Client: The target is a response regulator from Pelagibacterium, possibly just one domain of it: MPRQYEDPTRECILVAEDEYLIALGLRQAVLDHGARPIGPFAQVDEALAVLDGRQRVDGAILDINIAGRPVFPVARRLEELGVTFVFATGYDHWTIPRGHAGVERFEKPIDPHAVVSGLLAQLRACAPRGAERERPA

The starting binder is a nanobody: QVQLVESGGGLVQAGGSLRLSCAASGITFSNVFMGWYRQAPGKERELVAGIYIGDGDTYYADSVKGRFTISRDNAKNTVYLQMNSLKPEDTAVYYCAAGRNRYSRKPYWGQGTQVTVSS

Backbone model:
């Protein structure tokens, strides 16, 4: 198997995107990288319901505008849960709030494989580390 | 008020076995990932084994597959790490952690327990 991983647990990646072709592309890219897509969700409330439920979510890909609503309530919930995410948008017509300025953003034209690869790299790098997140000496 | 308390560390000869325990309090054993991390001197902390309490899926780092087994006792809010065929390279402080998933940026940590494997 060309993408055989040593870790049998596939990452569960939430996708919030309301544009059909972008959503399909992101979903397929998640599958191609050996991970499990959750969604895509075309509505902010659907994504929030999943985050508040029992579904495992390891990371997320968010379009900034979902069906005319800003995605930032979803981003805030992900931060509260400690879940890494990236923004992937076909247009950058929203100002990203300062609280999310450090979140990686992929802009038009969207390359779904670059987005997913970037997120997965961050997930694996974000595993807790001794120097920054451990008990003080 | 989350607390994670590790026990079971110690000194053991290569090829021996140890069982670590992590008793959790202040956490609902449902949608949570419990992991064992280790940190050797001069190295970064790494995840070696973990379990998603909700669905029971497990994770093992390649370096410990086939030698370490993670398990849980939900009635006691406790996870265990059975460590067999220990090698000197397994020498480290072992930490229990609890988070939403194995990539959690802000997990709760235990105080750690030393495991020393001698030749």

Where does it sit?

Consultant: Its CDR2 faces target R56 and D58, while CDR3 reaches target E11, G82 and L123. Numbering runs sequentially along each chain. All structures and binding outcomes here are computed, not measured.

Client: Evaluate S30Y with S104D. The binder's serines, in CDR1 and CDR3, only graze target R54 and G82, respectively.

Consultant: Predicted affinity decreases, so the start remains the running best. No reliable placement emerges, leaving the cause unclear.

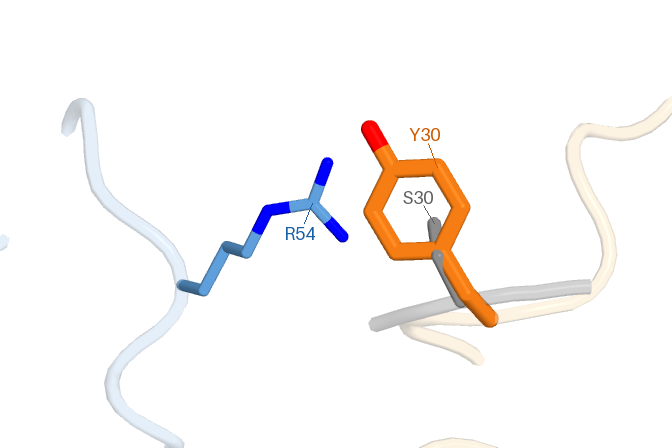
S30Y beside target R54, with old side chains gray, new ones orange and target residues blue. In every panel, a dashed line is a polar contact in that particular model; some don't hold up in repeat predictions, and the text doesn't count them.

Client: Briefly: Y52R plus D55T, and binding? In CDR2, Y52 lies against target R56 and hydrogen-bonds to target D58; D55 forms a salt bridge with that arginine.

Consultant: Predicted binding is badly impaired, with no dependable pose. Removing an acid and adding a positive charge near target R56 plausibly turns attraction into repulsion.

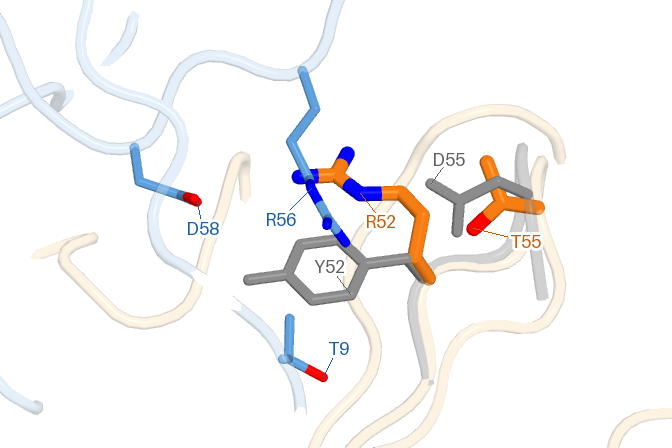
Y52R and D55T overlaid on the earlier pose, with target T9, R56 and D58.

Client: Tell me whether G54L with R100Y affects binding. CDR2's G54 has no lasting contact; CDR3's R100 hydrogen-bonds to target Q55's backbone.

Consultant: It seems to: predicted binding improves, and both carry forward. Binder L54 meets target R54, while Y100 keeps the backbone bond and nestles against target V57, L81 and V83, a greasy patch that probably suits an aromatic ring. The pose shifts, and binder S104 and K106 bond to the backbones of target L81 and E79. Neither substitution can claim sole credit.

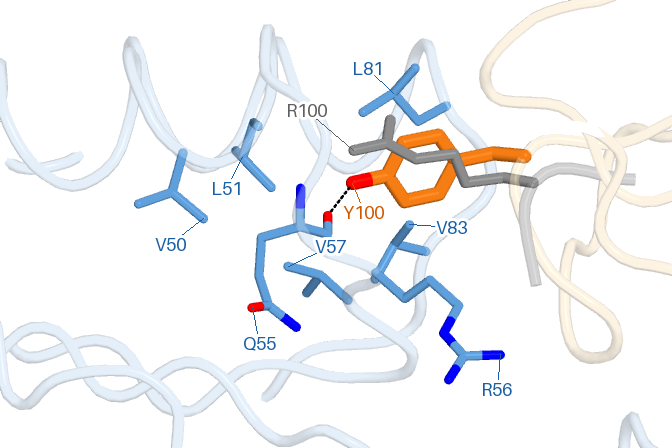
R100Y among target Q55, V57, L81 and V83.

Client: Suppose someone swaps in S30P, where the serine now has no consistent contact. An upgrade?

Consultant: Yes, a predicted upgrade, and it joins the running best. Proline rests against target D52 and G53. In the shifted pose, binder F29 reaches target L81, and binder N31 and Y100 bond to the backbones of target Q55 and L51. Proline may stiffen CDR1 in a helpful shape.

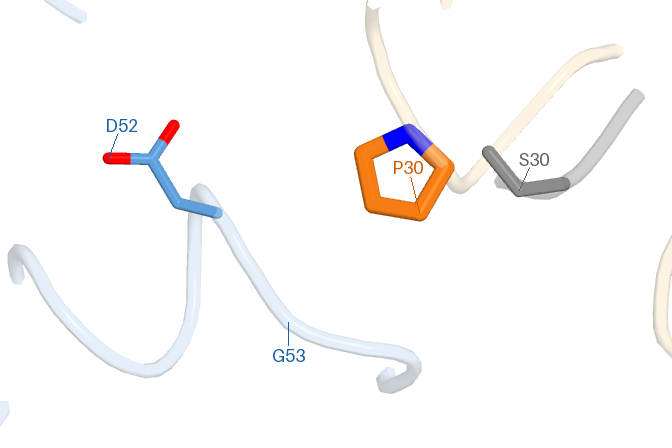
S30P near target D52 and G53, with the old binder overlaid on the new pose.

Client: Can I order P30S with P107K without losing binding? P30 touches target D52 and G53; CDR3's P107 has no regular partner.

Consultant: No, binding likely drops. Binder S30 loses contact and K107 merely brushes target G130 and A131. The neighboring contacts that arrived with P30 vanish too, suggesting the reversal is at least partly responsible.

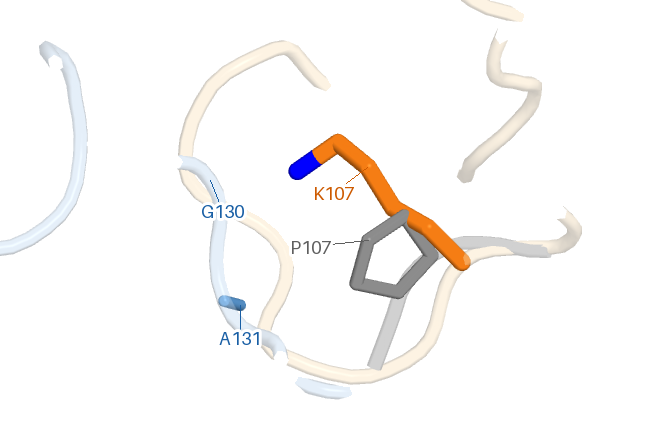
P107K near target G130 and A131.

Client: Do N31I and K106N improve complementarity? N31 bonds to the backbones of target G53 and Q55 and touches R54; K106 bonds to target E79's backbone and touches G82.

Consultant: No, modelled binding worsens. Neither replacement holds a contact, and binder Y100 and S104 lose backbone bonds as the pose moves. Isoleucine's side chain cannot hydrogen-bond, and asparagine probably lacks lysine's reach.

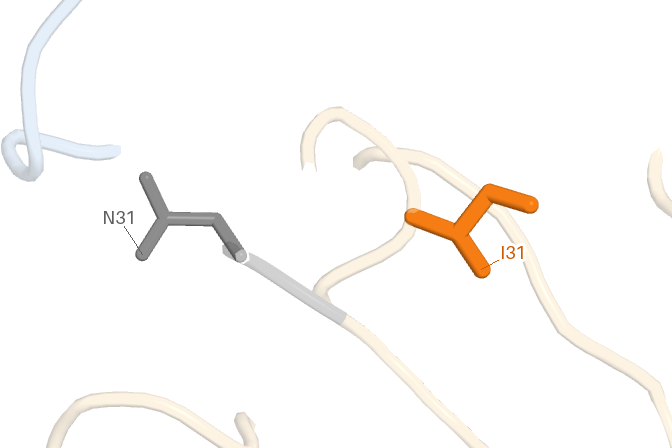
N31I, with the old binder overlaid on the new pose and no target residue close enough to draw.

Client: Evaluate F29Y with T58D. CDR1's F29 leans on target L81; CDR2's T58 has no stable contact.

Consultant: Predicted affinity increases, and both enter the running best. Y29 still leans on target L81, and the binder's new D58 just skims target P8. The pose shifts and binder P30 and N31 shed some contacts, so the contacts don't explain this gain.

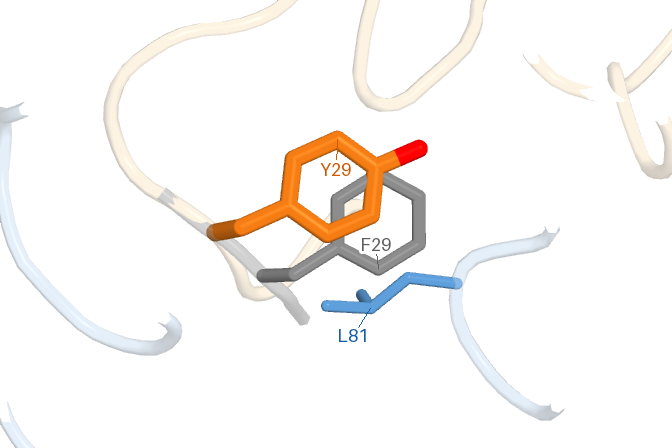
F29Y beside target L81.

Client: Briefly: N101H plus R102S? In CDR3, N101 bonds to target V57's backbone and sits against target D58; R102 now scarcely reaches target T9.

Consultant: They severely impair predicted binding, and no convincing pose remains. Histidine may fit poorly where the small amide bonded, though losing the arginine could also matter.

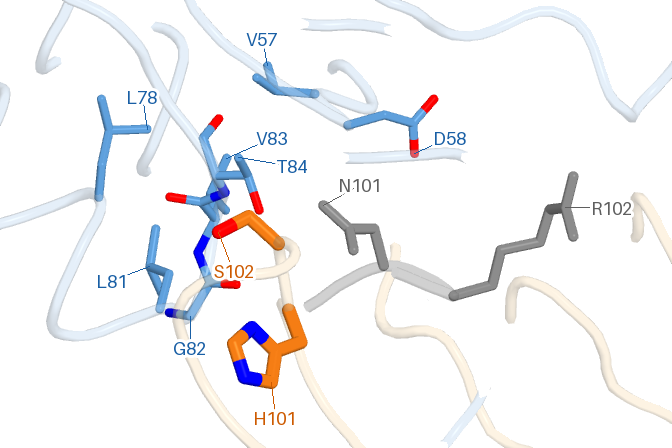
N101H and R102S overlaid on the earlier pose, near target V57, D58 and V83.

Client: Tell me whether Y59L with N101D affects binding. Binder Y59 rests on target P8 and bonds to its backbone; N101 still contacts target V57 and D58.

Consultant: It seems to: predicted binding weakens sharply, leaving the placement uncertain. Leucine lacks tyrosine's hydroxyl, and aspartate would bring negative charge near target D58. This round cannot separate the two.

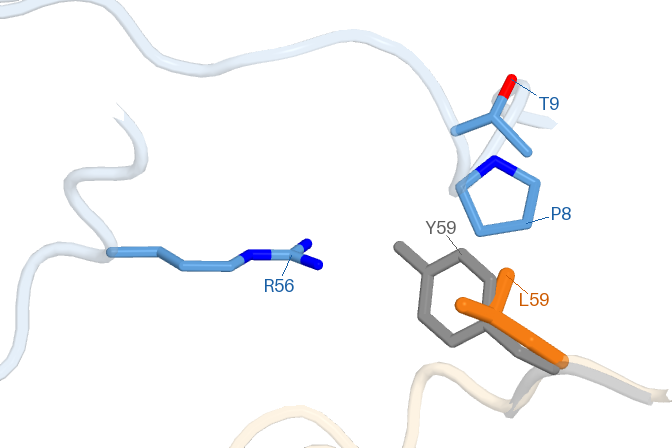
Y59L overlaid on the earlier pose, with target P8, T9 and R56.

Client: Would Y52V with Y100H be an upgrade? Y52 contacts target R56 and D58; Y100 bonds to target L51's backbone and nestles among L51, V57, L81 and V83.

Consultant: No, a large predicted downgrade. Binder V52 hardly reaches target R56 and loses the hydrogen bond. H100 bonds to target V57's backbone and retains L81 and V83, but loses L51. Both smaller side chains probably leave gaps, despite new contacts from binder P30 and N31.

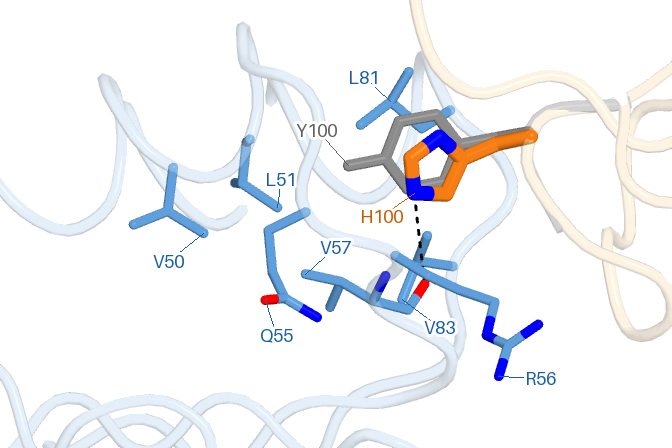
Y100H among target L51, V57, L81 and V83.

Client: Can I safely order N101D alone, replacing the amide that contacts target V57 and D58?

Consultant: No, predicted binding drops steeply, with no trustworthy pose. This substitution suffices for a large loss, so Y59L's own effect stays unknown. Aspartate and histidine both lack asparagine's amide, which may be needed for the backbone bond; aspartate may also repel target D58.

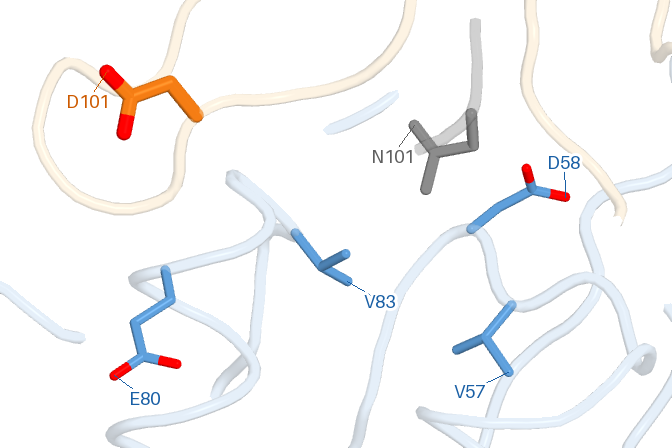
N101D overlaid on the earlier pose, near target V57 and D58.

Client: Do Y100L and S104R improve complementarity? Y100 covers the target's greasy patch and bonds to L51's backbone; S104 bonds to target L81's backbone.

Consultant: No, modelled binding worsens greatly, and the binder finds no clear position. Leucine is hydrophobic but lacks tyrosine's ring and hydroxyl, while arginine may crowd the serine's spot. Either could be responsible.

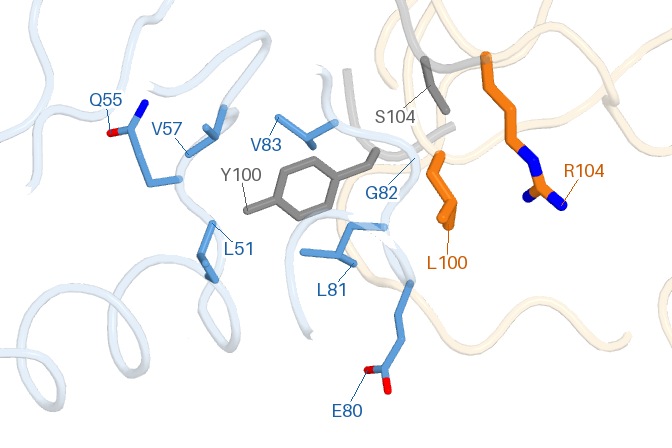
Y100L and S104R near target L51, V57, L81 and V83.

Client: Evaluate L54G with K106Y. L54 lies along target R54; K106 bonds to target E79's backbone and touches G82.

Consultant: Predicted affinity decreases. Binder G54 bonds to target R54 through its own backbone, and Y106 touches target G82, R135 and P136. But the E79 bond disappears, as does binder R105's bond to target T84 in the shifted pose. The new contacts apparently don't compensate.

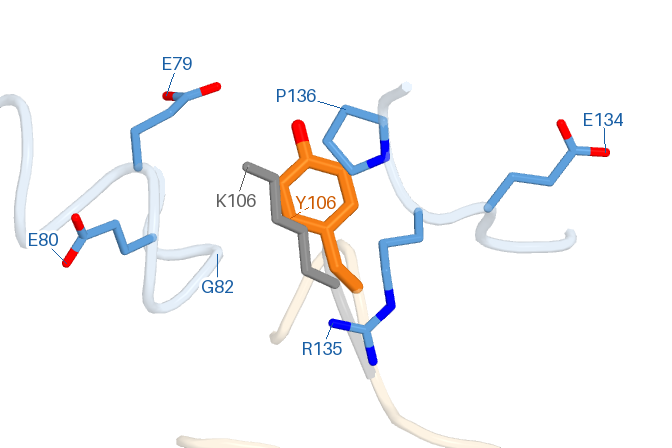
K106Y near target E79, G82, R135 and P136.

Client: Briefly: Y103W plus S104W? CDR3's Y103 hydrogen-bonds to target E11 and lies against E11, D58 and L123; S104 bonds to target L81's backbone.

Consultant: They heavily impair predicted binding, and no credible pose results. Adjacent tryptophans may be too bulky, and both hydroxyls are gone.

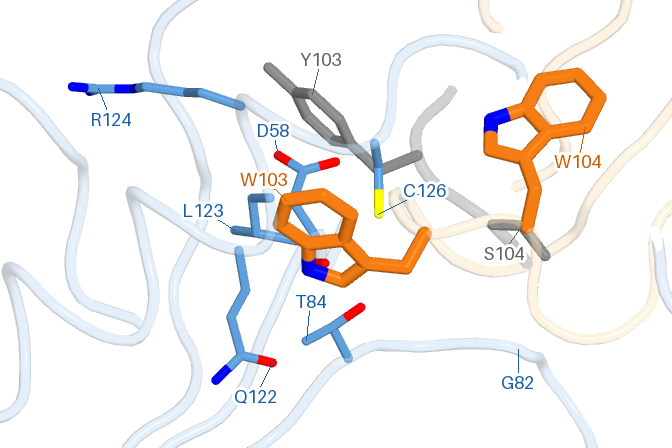
Y103W and S104W overlaid on the earlier pose, near target D58, G82 and L123.

Client: Tell me whether S104Y alone affects binding, given the serine's bond to target L81's backbone.

Consultant: It seems to: predicted binding weakens. Y104 keeps no contact, binder Y103 loses its bond to target E11, and binder R105 leaves target C126. Every larger residue tried here appears in a poorer design, suggesting limited room, though only tyrosine is tested alone.

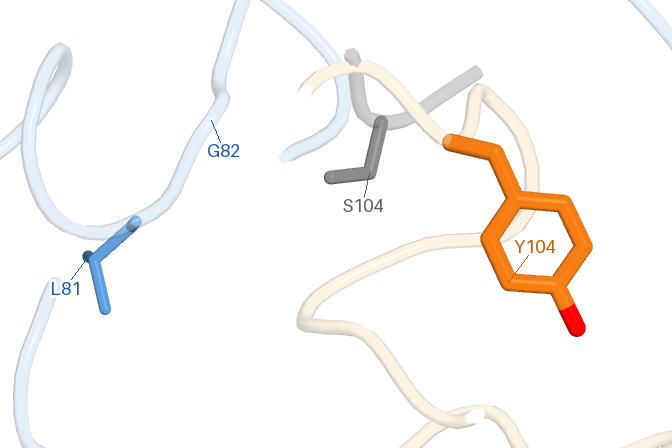
S104Y beside target L81 and G82.

Client: Which design is best overall?

Consultant: Round seven's, carrying F29Y, S30P, G54L, T58D and R100Y. It is predicted to bind far better than the start, with a confidently modelled interface: QVQLVESGGGLVQAGGSLRLSCAASGITYPNVFMGWYRQAPGKERELVAGIYILDGDDYYADSVKGRFTISRDNAKNTVYLQMNSLKPEDTAVYYCAAGYNRYSRKPYWGQGTQVTVSS

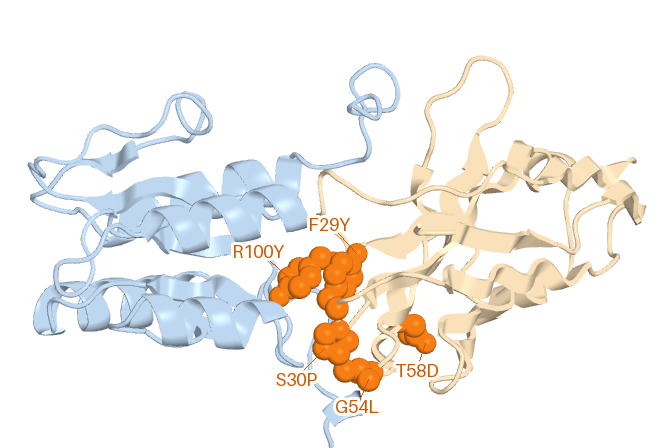
The final complex, target pale blue and binder pale orange, with side chains that differ from the start as orange spheres.

Client: What does this target want from a binder?

Consultant: The predictions favor tyrosine at binder position 100, covering target L51, V57, L81 and V83, with Y29 also on L81 and proline at 30 against target G53 and R54. Around target R56, they favor the binder's aromatic Y52 and acidic D55 and D57. Binder Y103 spans target E11, D58 and L123, while the binder's polar N31, N101, S104, R105 and K106 hydrogen-bond to exposed target backbone.

They disfavor aspartate at 101 and bulk at 104. With less certainty, since those substitutions come in pairs, they also disfavor added positive charge near target R56, smaller replacements for the tyrosines at 52 and 100, and giving up the backbone bonds at 31 and 106.